Scientist: The target is an antibiotic biosynthesis monooxygenase from Actinomycetota. What surface does the nanobody cover?

Colleague: A patch made of helices, neighbouring loops and part of a strand. The structures, like every gain or loss in binding, are computational estimates rather than measurements.

Scientist: Here is the target: MVGVLARFEFIAGHEEEISRFFAEGRAIVEGQPVSTGWYAARLGPTTYAAFAVFATEADRDGLLAAGGPVLSKTYGHLFAVPPTFDKADIVEHRTPAPVE

And the starting nanobody: QVQLVESGGGVVQPGRSLRLSCAASGSISDIYVMGWYRQAPGKQRELVASINIDNGRTNYADSVKGRFTISRDNSKNTMYLQMNSLKPEDTAVYYCYAWADVEDEDSGWQIEQYWGQGTQVTVSS

Computed backbone of the complex, before any changes:
């Protein structure tokens, strides 16, 4: 089980477009049957991170290659610095049962 | 792989204008953003303006809004910064930058950033 940690720093004043960026990121993940978990979090006013989990490195790398350029072409002007993507091995995890 | 060359800097009086140019060459087809940063002595580098190559959307620092205009020519190879109503606080080294998508079989998707050498702008009486 592998993951990727994405870090984003945005230019201030673009909250609606930043929301659309993450909404489209979620849609890309939901459209691919390969992700087993995905979270996007705001760490500060313009600072965000996302963490995604995959069964295999091939699944992770395929999603990044398919989704990354689409998002950068549409939203790349929002980044204050280039996003970073750190590949990770999952050493521990817990996914609770869904709460309805 | 991408080379950026700035030009158009100089010394001008307050209230005057300058136009900076940035010429891109090399493997330019994957560039999706170009823009300008500046760095004044003793300060951190700050974003001045950016332009999305695919959709033309622009961003400006609040300190330059209404005074500076970023644009590019039809070839997508040259970007401009028109700087009007210059103030002493605009004095800095101005750097052209570009970001490009890079495909990597082991990493999937990567972003490469490219910088010019910088051009000095000095606004002084």
């Amino acid at each position: 089980m592998v993951g990727v940690l994405a870090r984003f720093e945005f230019i201030a004043g673009h909250e609606e477009e930043i929301s659309r960026f993450f909404a489209e990121g979620r849609a890309i993940v939901e459209g691919q049957p390969v992700s087993t978990g995905w979270y996007a979090a705001r760490l500060g006013p313009t600072t965000y991170a996302a963490f995604a989990v995959f069964a295999t490195e091939a699944d992770r790398d395929g999603l990044l290659a398919a989704g990354g350029p689409v998002l950068s072409k549409t939203y790349g002007h929002l980044f204050a610095v280039p996003p970073t993507f750190d590949k990770a091995d999952i050493v521990e995890h817990r996914t609770p049962a869904p709460v309805e | 792989q991408v080379q950026l060359v700035e030009s158009g800097g100089g010394v001008v009086q307050p209230g005057r204008s300058l136009r900076l140019s940035c010429a891109a060459s090399g493997s330019i087809s994957d560039i999706y953003v170009m823009g300008w940063y500046r760095q004044a002595p003793g300060k951190q580098r700050e974003l001045v303006a950016s332009i999305n190559i695919d959709n033309g959307r622009t961003n400006y620092a609040d300190s330059v809004k209404g005074r500076f205009t970023i644009s590019r020519d039809n070839s997508k190879n040259t970007m401009y910064l028109q700087m009007n109503s210059l103030k002493p606080e605009d004095t800095a080294v101005y750097y052209c930058y570009a970001w490009a998508d890079v495909e990597d079989e082991d990493s999937g998707w990567q972003i490469e950033q490219y910088w010019g050498q910088g051009t000095q702008v000095t606004v002084s009486s």

Numbering runs sequentially along each chain, not by an antibody scheme. What does Y32F, in the binder's CDR1 loop, do?

Colleague: It is predicted to improve binding greatly. The starting design has no reliable placement on the target, whereas F32 rests against target S72, K73 and G76. The change removes only a hydroxyl, which may be costly to bury there, though there are no earlier contacts to compare. This becomes the best design so far, and each mutant builds on whichever design holds that place.

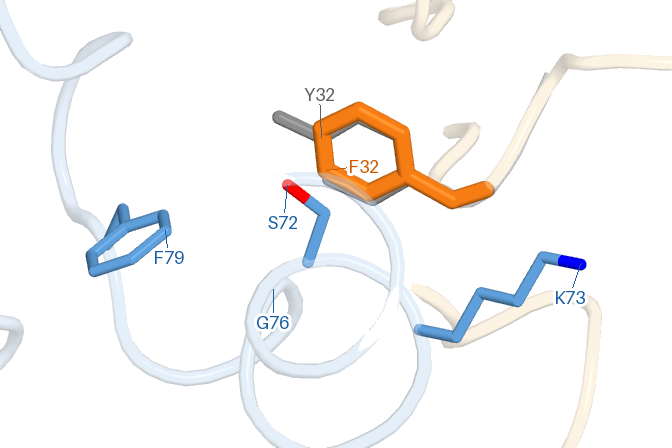
Y32F beside target S72, K73, G76 and F79, with the old side chain gray, the new one orange and target residues blue. Dashes in these pictures mark polar contacts in a single prediction; only those that persist from model to model count as bonds in the text.

Scientist: What about F32Q with I111V in CDR3?

Colleague: That mutant is expected to be a much weaker binder. Before, F32 lies on the target helix and I111 on target P83; afterwards, the nanobody cannot be placed with confidence. Both changes remove nonpolar surface, and either could be responsible.

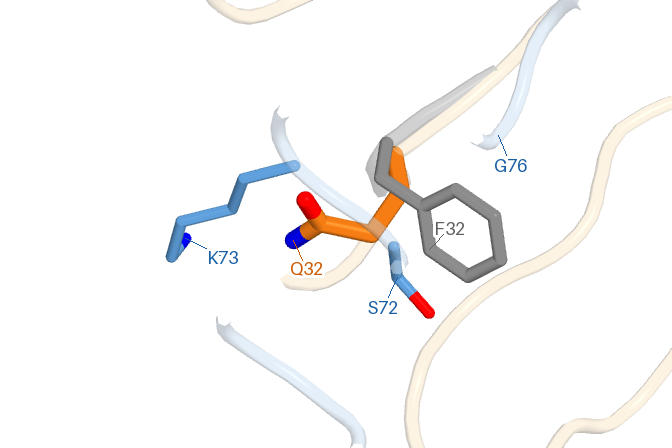
F32Q beside target S72, K73 and G76.

Scientist: And F32L with N52D in CDR2?

Colleague: Together they are predicted to impair binding severely, leaving no dependable pose. Binder N52 normally hydrogen-bonds to target H77 and the backbone of K73. Aspartate lacks its amide donor, while leucine lacks the flat ring of F32, so both could contribute.

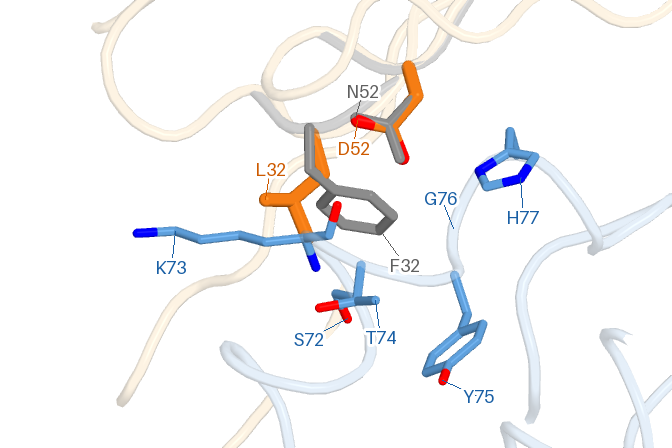
N52D and F32L laid onto the earlier design's pose, beside target S72 through H77.

Scientist: Suppose F32D is paired with D101V in CDR3.

Colleague: This is expected to reduce affinity. D32 forms a salt bridge with target K73 but gives up the ring's contacts with S72 and G76. V101 still touches target P69 but cannot hydrogen-bond to S72. New contacts from binder S50, N59 and W99 apparently do not compensate.

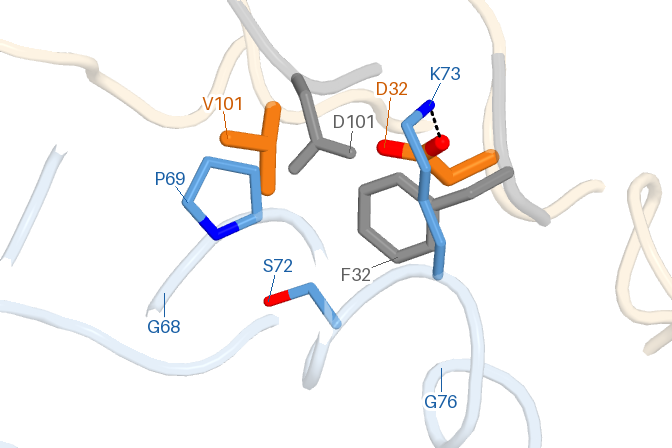
D101V and F32D beside target P69, S72, K73 and G76.

Scientist: How does N52M fare?

Colleague: It is predicted to impair binding greatly. Methionine spreads over target K73, T74, G76 and H77, but both of asparagine's hydrogen bonds disappear. Binder V33 and D54 also lose packing, and N55 loses its bond to the target T74 backbone. Asparagine may help hold its neighbours in position.

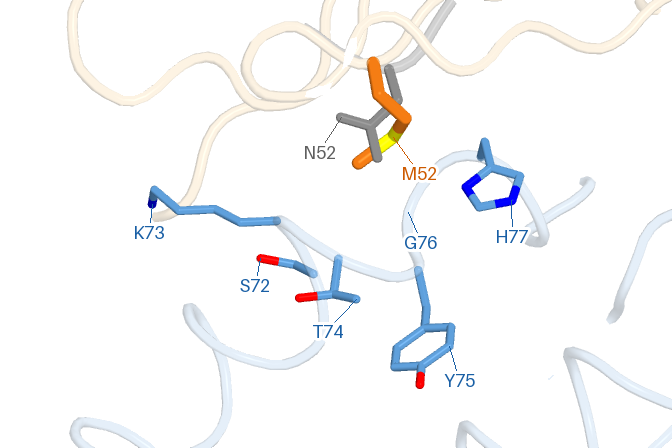
N52M beside target S72 through H77.

Scientist: And I111M, in CDR3?

Colleague: The mutant is expected to be a weaker binder. Methionine meets target P83 just as isoleucine does, and binder W109 even gains a hydrogen bond to target S72. The contacts do not explain the decline.

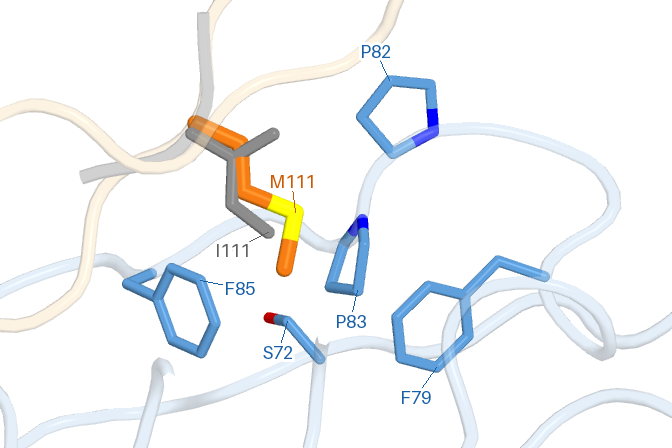
I111M beside target F79, P82, P83 and F85.

Scientist: What does N52D do alone?

Colleague: It is expected to reduce affinity. Aspartate keeps the packing and hydrogen bond with target H77 but loses the bond to the K73 backbone, probably because a backbone carbonyl needs a donor. The setback is smaller than with F32L added, suggesting that leucine does harm in that pair too.

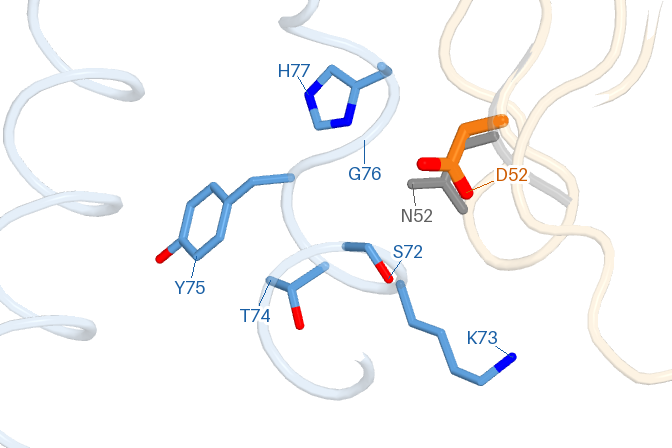
N52D beside target S72 through H77.

Scientist: And N52L at the same position?

Colleague: Leucine is predicted to impair binding. Like methionine, it trades both hydrogen bonds for packing along the target helix and costs binder V33, D54 and N55 their contacts. Here binder E103 picks up target A65 and P69, which might soften the loss.

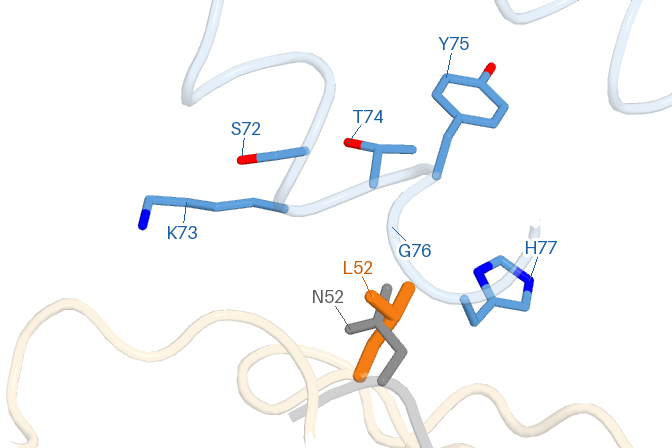
N52L beside target S72 through H77.

Scientist: What happens with W99D and D101E, both in CDR3?

Colleague: They are expected to reduce affinity sharply, and no trustworthy arrangement of the complex emerges. Beforehand, W99 covers target F79, V81 and P82, a nonpolar patch that probably suits a carboxylate poorly. The longer glutamate could also upset the bond from binder position 101 to target S72.

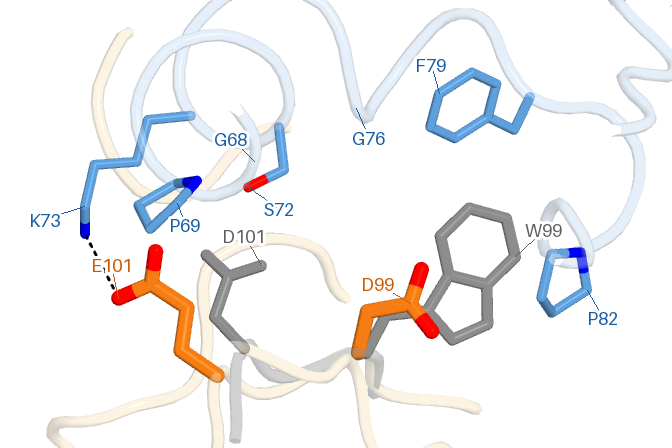
D101E and W99D beside target P69, S72, F79 and P82.

Scientist: What if those positions take W99V and D101G?

Colleague: This is expected to be a far weaker binder. Valine reaches only P82 of that target patch, and glycine has no lasting contact where aspartate met P69 and S72. Binder F32 gains target F79 and binder I111 gains target F85, but the smaller residues seem to leave too much uncovered.

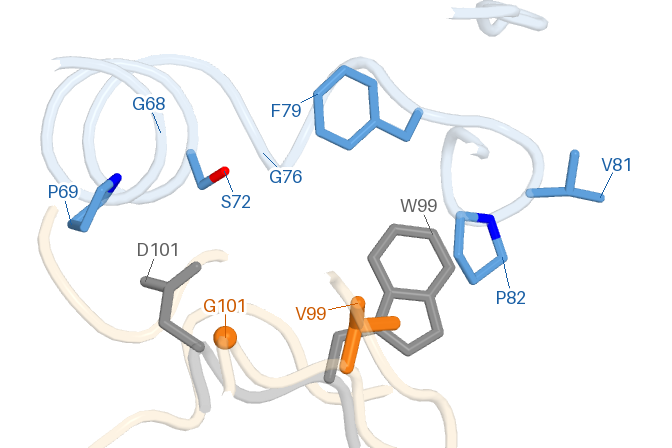
W99V and D101G beside target P69, S72, F79, V81 and P82.

Scientist: How about D54P in CDR2?

Colleague: It is predicted to impair binding substantially. Both residues lean on target K73, so the contacts offer no explanation. Proline may strain the loop, or the negative charge near lysine may be missed.

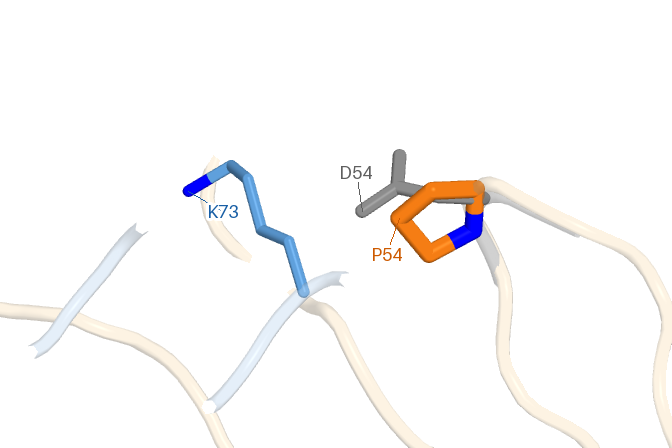
D54P beside target K73.

Scientist: And D101N with W109F, in CDR3?

Colleague: That pair is expected to enhance affinity. N101 preserves the contact with target P69 and the hydrogen bond to S72, so neither requires a charge. F109 retains tryptophan's contacts with target L64, G68, P69 and F85, losing only A65. A neutral amide may be easier to bury, or the smaller ring may fit better. Both changes join Y32F in the best design so far.

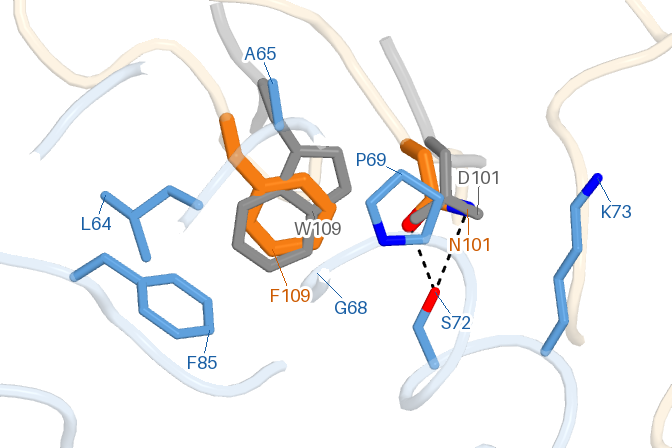
W109F and D101N beside target L64, A65, G68, P69, S72 and F85.

Scientist: What about R57K in CDR2 with W99F in CDR3?

Colleague: This mutant is expected to be a stronger binder. K57 stays against target H77, as arginine does, and adds a salt bridge to E17. F99 lets go of target A80 but still covers F79, V81 and P82, while binder I111 gains contact with P82. The new charge pair and the compact ring are both plausible contributors, and both are carried into the best design so far.

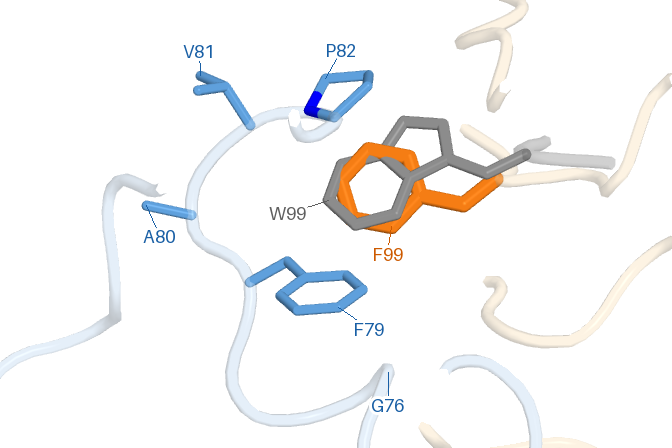
W99F beside target F79, A80, V81 and P82.

Scientist: Suppose V33Y in CDR1 comes with F99L.

Colleague: The combination is predicted to impair binding severely, and the nanobody's position becomes uncertain. V33 sits against target G76 and H77, where tyrosine may be too bulky. Leucine also removes the ring covering target F79, V81 and P82, so the cause remains open.

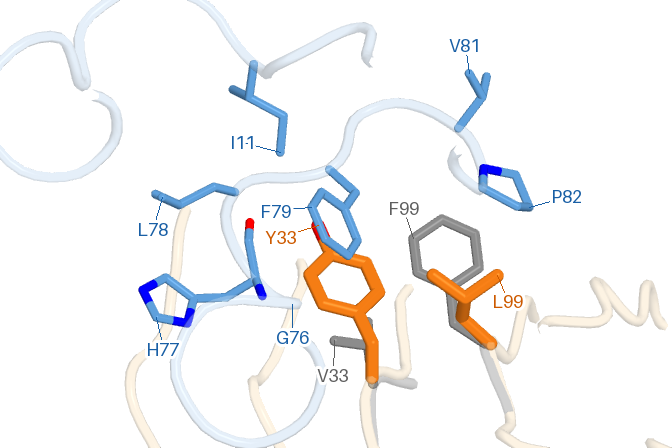
F99L and V33Y laid onto the earlier design's pose, beside target G76, H77, F79, V81 and P82.

Scientist: And V33R with S107T in CDR3?

Colleague: They are expected to reduce affinity greatly. Arginine replaces valine's packing with hydrogen bonds to the target backbone at G76 and F79. T107 loses serine's backbone bond to target K87 and merely grazes the surface. Binder D106 and Q110 gain contacts, but F99 loses target F79 and I111 loses target F85. The new bonds may come at the price of a disturbed fit.

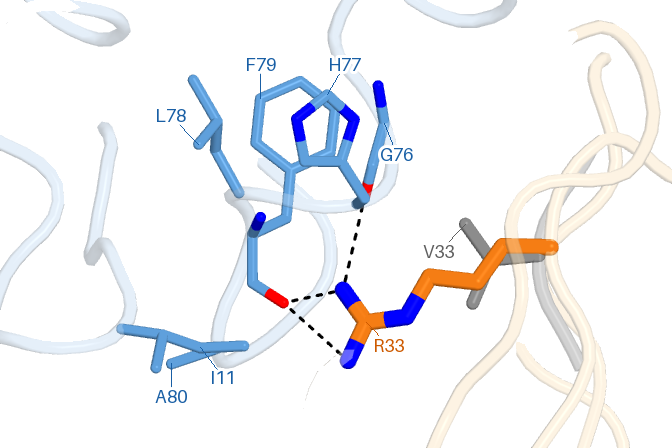
V33R beside target G76, H77 and F79.

Scientist: What do N52I in CDR2 and G108R in CDR3 do?

Colleague: The result is expected to be a much weaker binder. Isoleucine touches target H77 without either of asparagine's hydrogen bonds. Binder N55 and N59 lose their bonds to the target backbone, and D54 loses the salt bridge it now makes with target K73. Meanwhile, R108 brings a positive charge near target K87, which glycine only brushes, so repulsion may add to the damage.

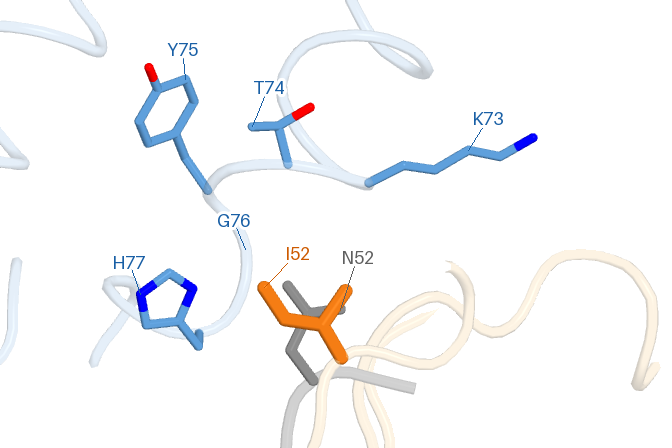
N52I beside target K73 through H77.

Scientist: How does D54W in CDR2 fare with N101S in CDR3?

Colleague: The pair is predicted to impair binding. Tryptophan still lies against target K73 but cannot form the salt bridge. Serine, perhaps too short, keeps neither of asparagine's contacts with target P69 and S72. Either loss could matter.

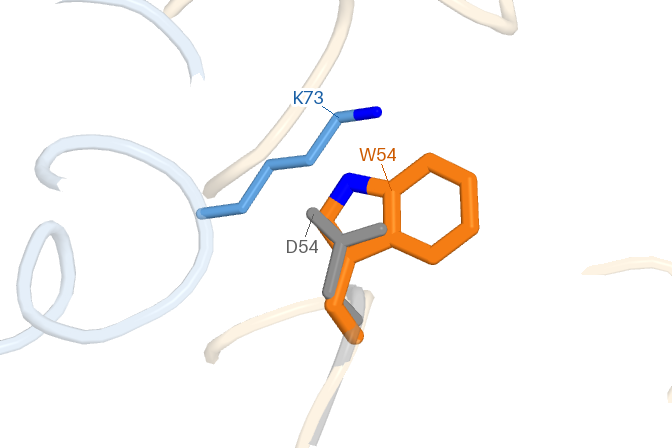
D54W beside target K73.

Scientist: And F99L with I111S, in CDR3?

Colleague: These are expected to reduce affinity considerably. Leucine keeps target P82 but loses F79 and V81, and serine makes no persistent contact where isoleucine spans P82, P83 and F85. Together they seem to strip away much of the nonpolar packing.

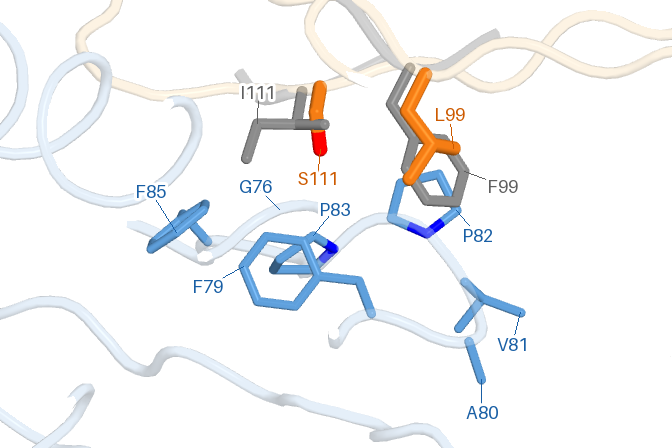
F99L and I111S beside target F79, V81, P82, P83 and F85.

Scientist: Which design is best overall?

Colleague: The one carrying Y32F, R57K, W99F, D101N and W109F. It has a confidently modelled interface and is expected to be a far stronger binder than the start. Its sequence is: QVQLVESGGGVVQPGRSLRLSCAASGSISDIFVMGWYRQAPGKQRELVASINIDNGKTNYADSVKGRFTISRDNSKNTMYLQMNSLKPEDTAVYYCYAFANVEDEDSGFQIEQYWGQGTQVTVSS

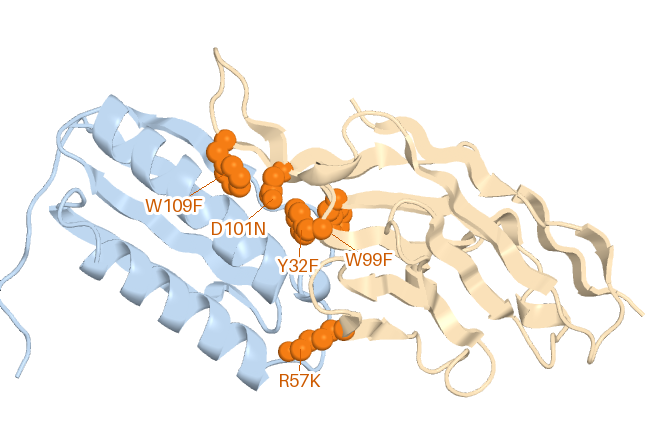
The whole final complex, with the target pale blue, the binder pale orange and side chains that differ from the start as orange spheres.

Scientist: So what does this target want from a binder?

Colleague: The predictions favor three phenylalanines: binder F32 against target S72, K73, G76 and F79; binder F99 over target F79, V81 and P82; and binder F109 against target L64, G68, P69 and F85. Only F32 is supported by a change made alone. Branched nonpolar side chains complete the packing, with binder V33 on target G76 and H77 and binder I111 on target P82, P83 and F85.

They also favor well-matched polar groups. Binder N52, bonding to target K73 and H77, outperforms every replacement tried, and binder N55 and N59 bond to the target backbone nearby. Binder N101 bonds to target S72, and the backbone of S107 to target K87. For charges, binder D54 faces target K73 and binder K57 faces target E17.

The predictions disfavor trading the amide at binder position 52 for a nonpolar or acidic group, proline at 54 and methionine at 111. Less certainly, because those changes come in pairs, they disfavor bulk at 33, a non-aromatic residue at 99, very small residues at 101 or 111, and a positive charge beside target K87.